# Substitutions in an antibody Fv against a Phnomibacter monooxygenase

The chosen site on the antibiotic biosynthesis monooxygenase from Phnomibacter mixes exposed carboxylates with aromatic and aliphatic side chains, spread over helices, loops and a strand. A binder has to cover the nonpolar surface without stripping water from acidic groups that it cannot supply with hydrogen bonds. Every statement about binding below derives from a computed assessment of the interface, and the structures are likewise predicted, not measured.

Target sequence: MQPLTRVVKLTLMPEHIEAFRQIFQEHKQHIAAFEGCLELNAYQDNQEPHVFFTISRWSHTQALDNYRYSEFFKLLWSRVKPMFAAKAVAHSMTVV

Starting Fv: VH: DVQLQESGPSLVKPSQTLSLTCSVTGDSIEDHKWSWIRKFPGNRLEYMGYVGGNGSTNYNPSLKSRISITRDTSKNQYYLDLNSVTTEDTATYYCANSGFSYWGQGTLVTVSA VL: DIVLTQSPATLSVTPGNSVSLSCRASQSVIVLLHWYQQKSHESPRLLIKFASELNSGIPSRFSGSGSGTDFTLSINSVETEDFGMYFCQQKYSTNRTFGGGTKLEIK

In silico complex, binder last:
Amino acid sequence: MQPLTRVVKLTLMPEHIEAFRQIFQEHKQHIAAFEGCLELNAYQDNQEPHVFFTISRWSHTQALDNYRYSEFFKLLWSRVKPMFAAKAVAHSMTVV
Amino acid sequence: DVQLQESGPSLVKPSQTLSLTCSVTGDSIEDHKWSWIRKFPGNRLEYMGYVGGNGSTNYNPSLKSRISITRDTSKNQYYLDLNSVTTEDTATYYCANSGFSYWGQGTLVTVSA
Amino acid sequence: DIVLTQSPATLSVTPGNSVSLSCRASQSVIVLLHWYQQKSHESPRLLIKFASELNSGIPSRFSGSGSGTDFTLSINSVETEDFGMYFCQQKYSTNRTFGGGTKLEIK
């Protein structure tokens, strides 16, 4: 099985920046507890503070899919999606 | 495919250290979190803690002063040390992955003089 | 610590009938509630993940529902191999806790 990196760019409405930080801090440990989650962090763009990136590493594709299609993810996404000013952009990538 | 197996003494005297080994086959322990759970007489389950990547640990607060969970990736094993045991530590001890989807068969440890 | 209260403590059922087991959390765990079966002399077996997701290899007669503080495990048409202990467990807090269990026994 080959590890992969998942990057998600989130563009928030400015009034939701702090709420997003709180939601991520609340749930970071819950996402990281999924079997096969190797690393997870969120990053705020230094020039565009309403833009965030989540970067996670997963042991293999099925581990990421187990998270993405979970009832937990559905709940989490329903809370954060209304905060977006643009569609989320995601990439799943393999080290070259 | 992942299999876990506990090993160690079945009898420990009060005030001694209870030491158990979990041997893992079918996957490397290096990048995963690995837990200990115990079941008391009377069917009460208690999460004890885990050890994970880079050696990080998480312990049940009620045990934090006497528990140590460590690992040896070269042997693909992780360990439980519980100091200063009393008869109230008599339980069946299980190793398990962090998702609790794979469990060892369990080993009964009796603490008795 | 998050306390999980399971009821009833013992449930007697005739095979072929259906049952529901309750788990109530002392605070919201959202959907981070899981169910396990443990038969005599066996290790716990994961049945339901995240309140309602059937674990791989678990018969479809098992199902879970609930969110927040109130959760239910349902067994449709209980079979003889289903008798044993059932535990709920939360992963919302870093100190994982288990419920006290429900014993499912033959009536």

Binder residues are marked HC (heavy chain) or LC (light chain), and unmarked residues belong to the target. Numbering is sequential along each chain and follows no antibody scheme. Each mutant is made from, and compared with, the parent sequence, meaning the best design up to that point.

## 1. CDR-L1 and CDR-L3

LC I30Y + LC Y92F + LC S93L is predicted to diminish binding sharply. In the parent sequence, LC I30 rests against F72 and L75, LC Y92 hydrogen-bonds to E26 and lies against H30, and LC S93 grazes Q29. The mutant has no reliable pose. Phenylalanine lacks the hydroxyl that can pair with E26, and tyrosine may crowd position 30, but these effects cannot be separated.

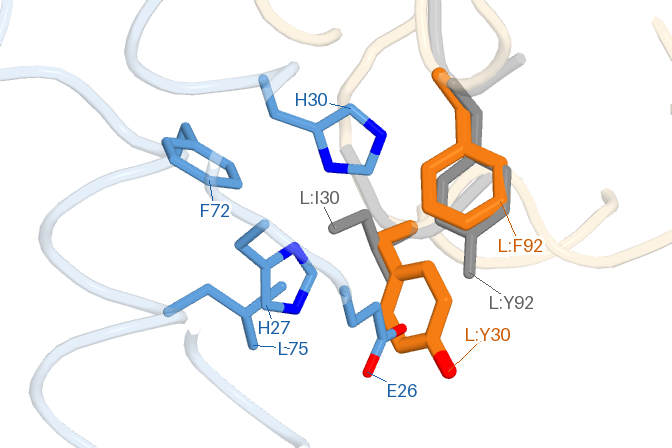
LC I30Y and LC Y92F laid onto the parent's pose near E26, H30, F72 and L75, with old side chains gray, new ones orange and target residues blue. Each close-up shows one of several predicted models, with close polar atoms joined by dashes; the discussion ignores those that don't recur across predictions.

## 2. CDR-L3

LC T94Y alone brings a large predicted loss of binding. The threonine only brushes Q29, yet with tyrosine the Fv cannot be placed with confidence. So slight a contact does not explain the loss; the large ring may not fit, or may reshape the loop.

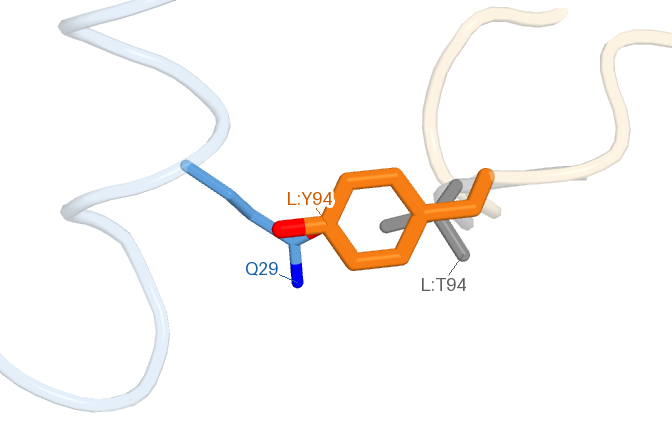
LC T94Y beside Q29.

## 3. CDR-L2

Predicted binding falls steeply with LC F50I. The phenylalanine packs against F34, S70 and F72, whereas the mutant yields no dependable complex. Isoleucine is also hydrophobic, so this patch probably needs the reach and flat face of a ring.

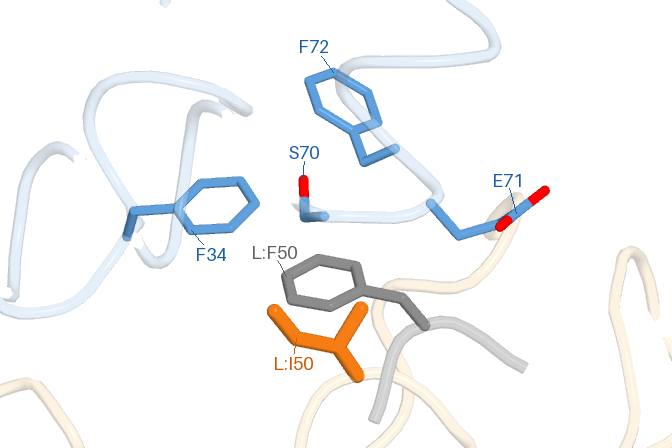
LC F50I with F34, S70 and F72.

## 4. CDR-H1

HC D31E leaves predicted binding essentially unchanged. Glutamate keeps the aspartate's contact with L38 and, being longer, forms a salt bridge with R57. Nearby, HC N97 comes to lie against E35, while HC H32 loses its hydrogen bond to that residue. The gains and the loss may cancel, and the substitution is not kept.

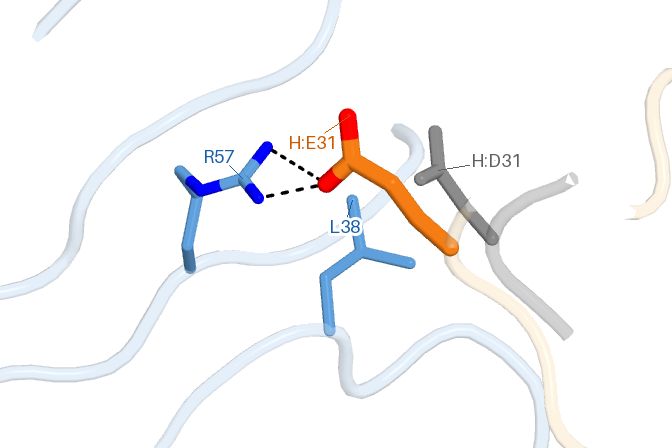
HC D31E with L38 and R57.

## 5. CDR-L1 and CDR-L2

The mutant LC V31L + LC F50Y + LC E53H is expected to bind far more weakly. LC V31 normally touches E71, F72 and L75, and LC F50 covers F34, S70 and F72. LC E53 lies against S70 and E71 and hydrogen-bonds to the E71 backbone, despite their like charges. Histidine would relieve that repulsion, but no credible pose emerges, and the damage cannot be traced to one substitution.

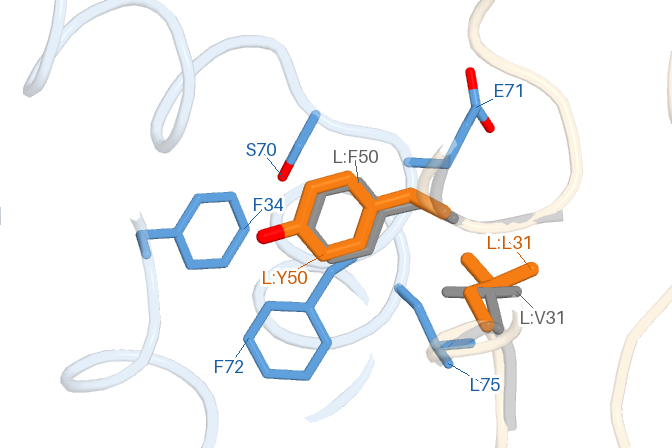
LC F50Y and LC V31L laid onto the parent's pose near F34, E71, F72 and L75.

## 6. CDR-H3, CDR-L1 and CDR-L3

HC G99R + LC I30L + LC R96K is predicted to diminish binding greatly. HC G99 and LC R96 make only glancing contact with E35 and A33, respectively, while LC I30 packs against F72 and L75. The mutant's placement is uncertain. Arginine could in principle pair with E35, but putting it in place of glycine demands much more room. Either LC substitution may also contribute.

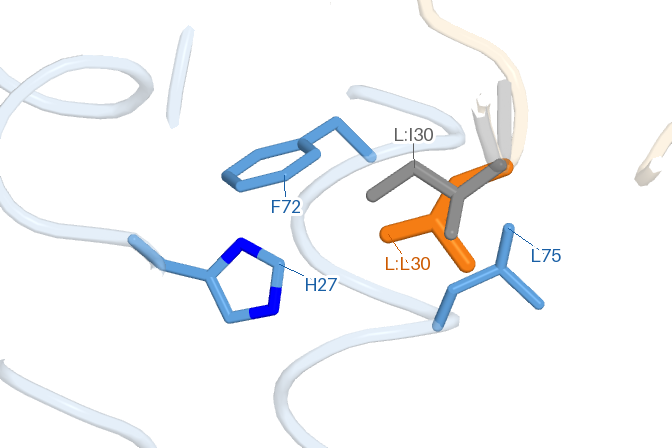
LC I30L with H27, F72 and L75.

## 7. CDR-H1 and CDR-L3

A large drop in predicted binding follows HC H32N + LC K91R + LC S93D. HC H32 hydrogen-bonds to E35 in the parent sequence, and LC K91 and LC S93 skim H30 and Q29, respectively. No trustworthy complex shows what replaces these contacts. The aspartate adds negative charge facing an already acidic site, which is a possible but unproven cause.

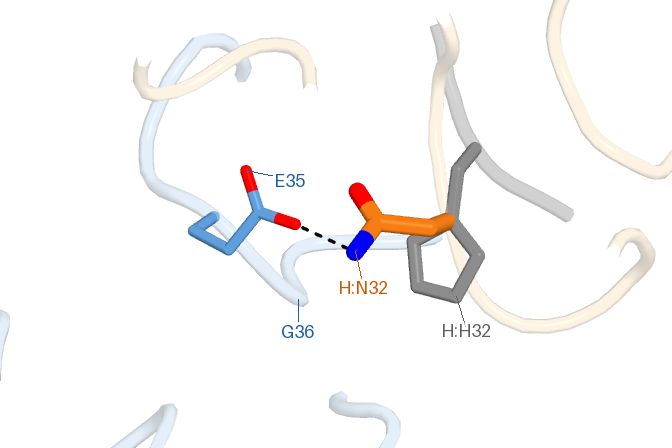
HC H32N with E35 and G36.

## 8. CDR-H3

HC G99A has no appreciable effect on predicted binding. Alanine, like glycine, makes only marginal contact with E35. The added methyl group appears to fit without contributing anything, so glycine stays.

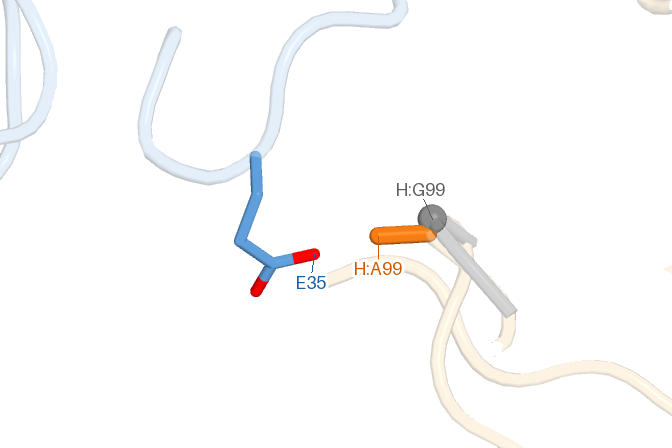
HC G99A beside E35.

## 9. CDR-H1 and CDR-L3

HC D31Y + HC H32N + LC R96W is predicted to boost binding, and the mutant becomes the parent sequence. HC Y31 extends the old L38 contact to P3 and S59. HC N32 keeps a hydrogen bond to E35, packs against it and also bonds to the G36 backbone. LC W96 settles against A33, which arginine hardly reached. Elsewhere, HC K33 bonds to the C37 backbone and HC N97 meets E35, while HC S98 loses its hydrogen bond to E35.

Exchanging charged side chains for rings plausibly covers nonpolar surface at a lower desolvation cost, although the credit is shared. HC H32N also appeared in mutant 7, so it is not harmful in every setting.

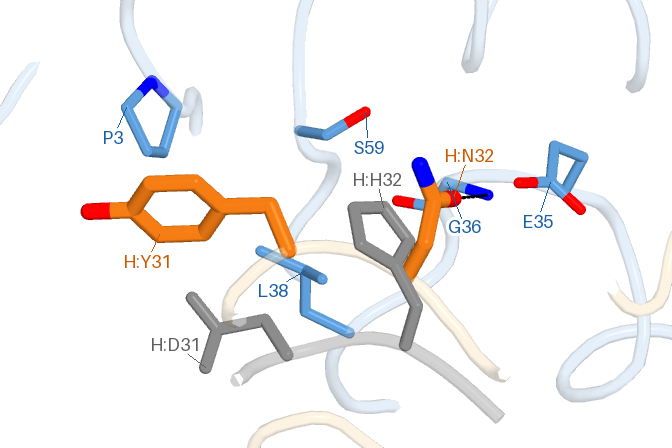
HC D31Y and HC H32N with P3, E35, G36, L38 and S59.

## 10. CDR-L1

With LC L32S, predicted binding is greatly diminished. Leucine packs against both H30 and F72, and the serine mutant has no well-defined pose. A short polar side chain presumably leaves a gap between these target rings.

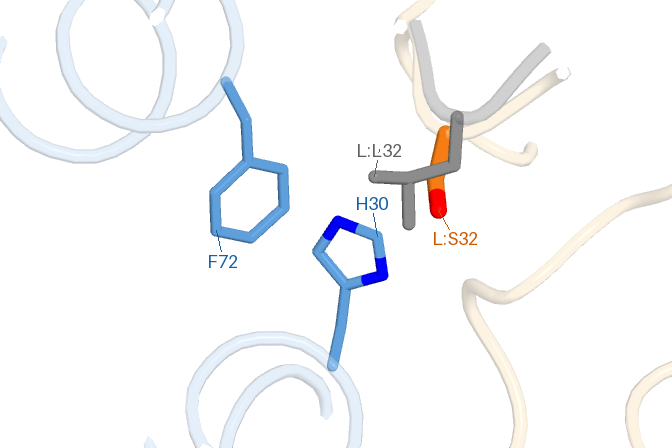
LC L32S with H30 and F72.

## 11. CDR-H1, CDR-L2 and CDR-L3

HC N32H + LC F50Y + LC Y92W is predicted to bind much less well. It reverts the asparagine that engages E35 and G36 and adds a hydroxyl to the ring facing F34 and F72. It also replaces the tyrosine that hydrogen-bonds to E26 and, through its backbone, to Q29 and H30. No reliable complex results. LC F50Y is common to this mutant and mutant 5, but neither isolates it.

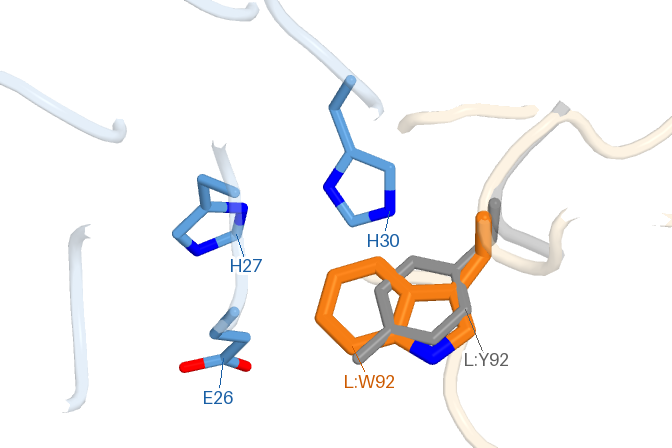
LC Y92W with E26, H27 and H30.

## 12. CDR-H2, CDR-L1 and CDR-L3

Predicted binding holds about level with HC T57I + LC V31I + LC K91R. HC position 57 has no steady target contact with either residue, and LC R91 grazes H30 as lysine did. LC I31 touches E71 and L75, where valine touched F72 and L75. HC N97 gains a hydrogen bond to E35, and the close approach of like charges between LC E53 and E71 disappears. These shifts bring no net benefit and the substitutions are dropped, but the tolerance of LC K91R points to LC S93D as a suspect in mutant 7.

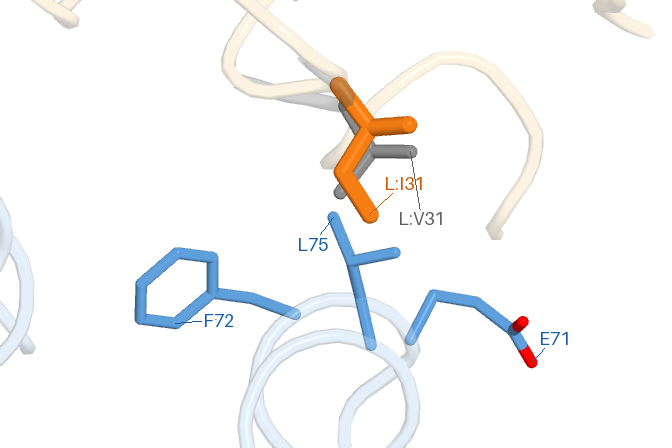
LC V31I with E71, F72 and L75.

## 13. CDR-H3, CDR-L1 and CDR-L2

HC G99A + LC L32Q + LC F50I causes a severe predicted loss of binding. HC G99 now hydrogen-bonds to E35 through its backbone, and LC L32 and LC F50 both pack against F72. The mutant cannot be positioned reliably. LC F50I was damaging on its own in mutant 3 and could suffice here, although a polar glutamine may also suit H30 and F72 poorly.

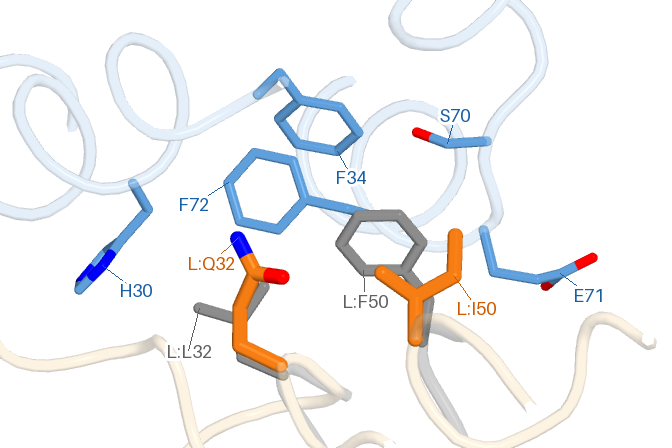
LC F50I and LC L32Q with H30, F34, S70 and F72.

## 14. CDR-H1, CDR-L2 and CDR-L3

The combination HC Y31F + LC E53D + LC Y92N is predicted to diminish binding heavily. HC Y31 loses its hydroxyl at the P3, L38 and S59 patch, the LC acid that bonds to the E71 backbone is shortened, and the LC ring lying against H30 is removed. No convincing pose remains. The shorter LC side chains may fall short of E71 and E26, though no single cause is established.

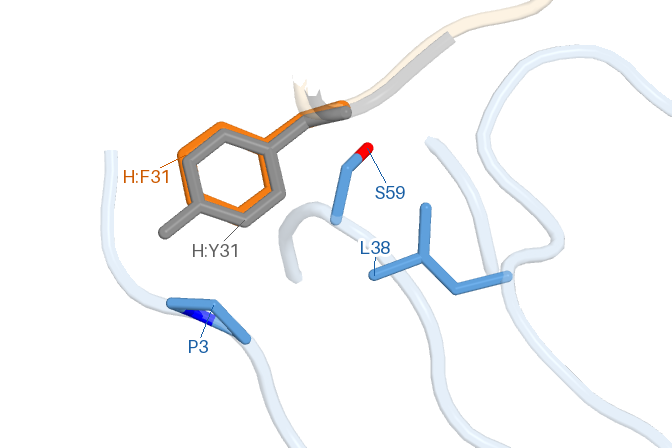
HC Y31F with P3, L38 and S59.

## 15. CDR-H1, CDR-L1 and CDR-L3

HC Y31F + LC V31I + LC T94P neither boosts nor diminishes predicted binding appreciably, and it is not carried forward. HC F31 keeps L38 and S59 but loses P3. LC I31 again trades F72 for E71, and LC P94 packs against Q29, which threonine only brushed. As in mutant 12, HC N97 bonds to E35 and the like-charge contact of LC E53 disappears.

The hydroxyl of HC Y31 thus seems dispensable, which implicates the LC substitutions in mutant 14. LC position 94 accepts compact proline here, in contrast to tyrosine in mutant 2.

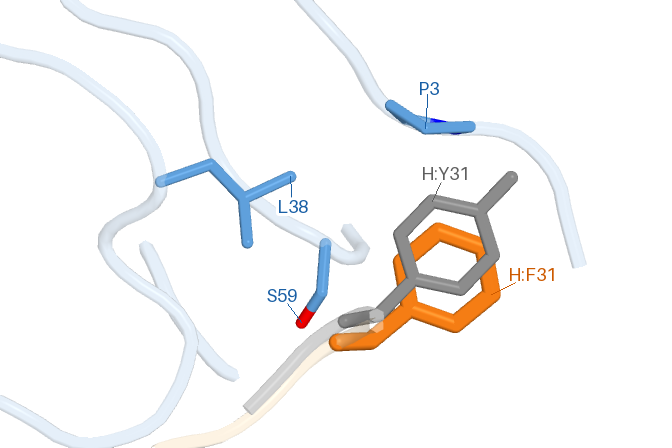
HC Y31F with P3, L38 and S59.

## 16. CDR-H3 and CDR-L2

For HC N97I + HC S98A + LC S52W, the prediction is much weaker binding. HC I97 still packs against E35, but HC A98 loses the serine's faint contact with it. LC W52 packs against E71, which serine scarcely reached. HC S101 gains a hydrogen bond to E35, while HC N32 stops packing against it. The contacts do not clearly explain so large a loss, though pressing nonpolar groups against glutamates may carry a desolvation penalty.

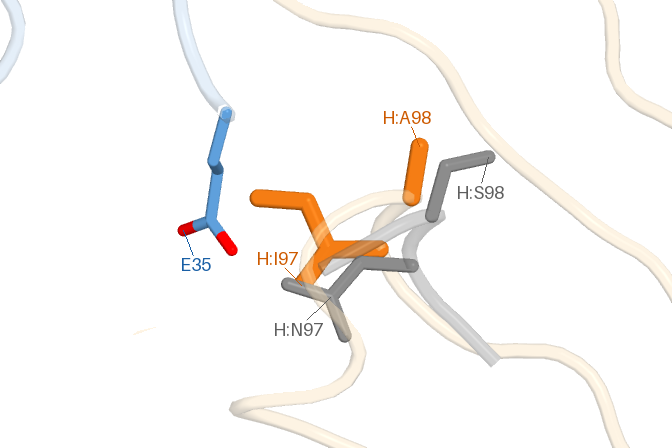
HC N97I and HC S98A beside E35.

## 17. CDR-H3

HC S98I is predicted to boost binding and is adopted into the parent sequence. Serine only grazes E35, whereas isoleucine packs against both A33 and E35, and HC N97 gains a hydrogen bond to E35. In exchange, HC N32 loses its packing against E35 and its bond to the G36 backbone, and HC K33 loses its bond to the C37 backbone. The likely benefit is nonpolar cover for A33 and the aliphatic part of E35, with the carboxylate still paired to asparagines.

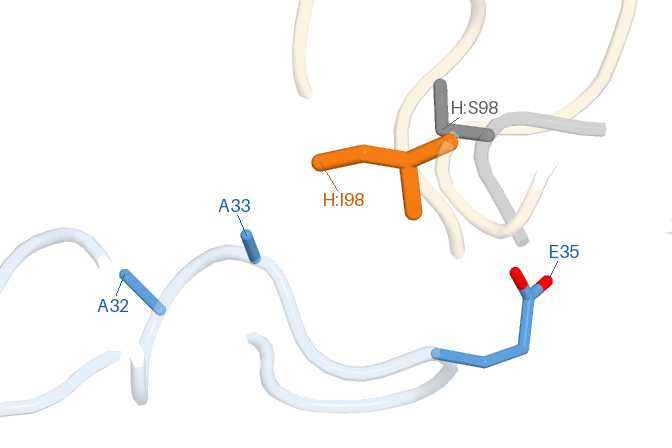
HC S98I with A32, A33 and E35.

## 18. CDR-L3

LC W96K markedly diminishes predicted binding. Tryptophan packs against A33, while lysine makes no steady contact with the target. A broad ring probably covers the alanine methyl as a flexible cation cannot, consistent with the marginal contact of the original arginine. Tryptophan is retained.

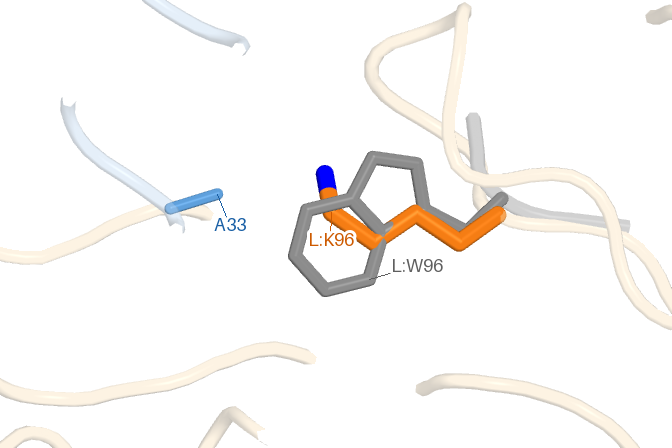
LC W96K beside A33.

## What the predictions favor

The best design overall is mutant 17, which carries HC D31Y + HC H32N + HC S98I + LC R96W. It is predicted to bind far better than the starting Fv, and its interface is modelled with confidence.

Final Fv: VH: DVQLQESGPSLVKPSQTLSLTCSVTGDSIEYNKWSWIRKFPGNRLEYMGYVGGNGSTNYNPSLKSRISITRDTSKNQYYLDLNSVTTEDTATYYCANIGFSYWGQGTLVTVSA VL: DIVLTQSPATLSVTPGNSVSLSCRASQSVIVLLHWYQQKSHESPRLLIKFASELNSGIPSRFSGSGSGTDFTLSINSVETEDFGMYFCQQKYSTNWTFGGGTKLEIK

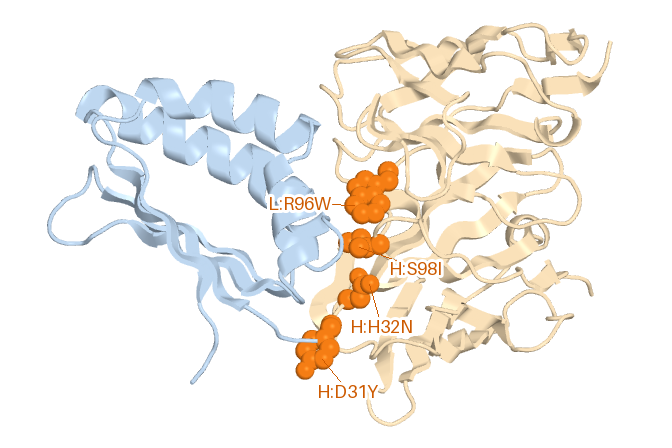
The final complex, with the target pale blue, the binder pale orange and the side chains that differ from the start as orange spheres.

On the LC, the predictions favor hydrophobic cover for F72 and its neighbors. Single substitutions support an aromatic ring at LC F50, against F34, and a nonpolar side chain at LC L32, against H30. LC I30 and either valine or isoleucine at LC position 31 complete the patch. LC Y92 and LC E53 supply hydrogen bonds to E26 and the E71 backbone and are best preserved, although they were changed only in combinations.

Around A33 and E35, the preference is for nonpolar bulk beside neutral hydrogen-bond donors. LC W96 and HC I98 cover A33, while HC N32, HC N97 and the HC G99 backbone bond to E35, and HC K33 bonds to the A32 backbone. At the P3 and L38 edge, HC position 31 accepts either tyrosine or phenylalanine.

The predictions disfavor isoleucine at LC position 50, serine at LC position 32, tyrosine at LC position 94 and lysine in place of LC W96. Adding a salt bridge to R57 or easing the repulsion at E71 brings no net predicted gain in these mutants. The best-supported approach is to fit nonpolar side chains closely around F72 and A33 while keeping hydrogen-bond partners on E35.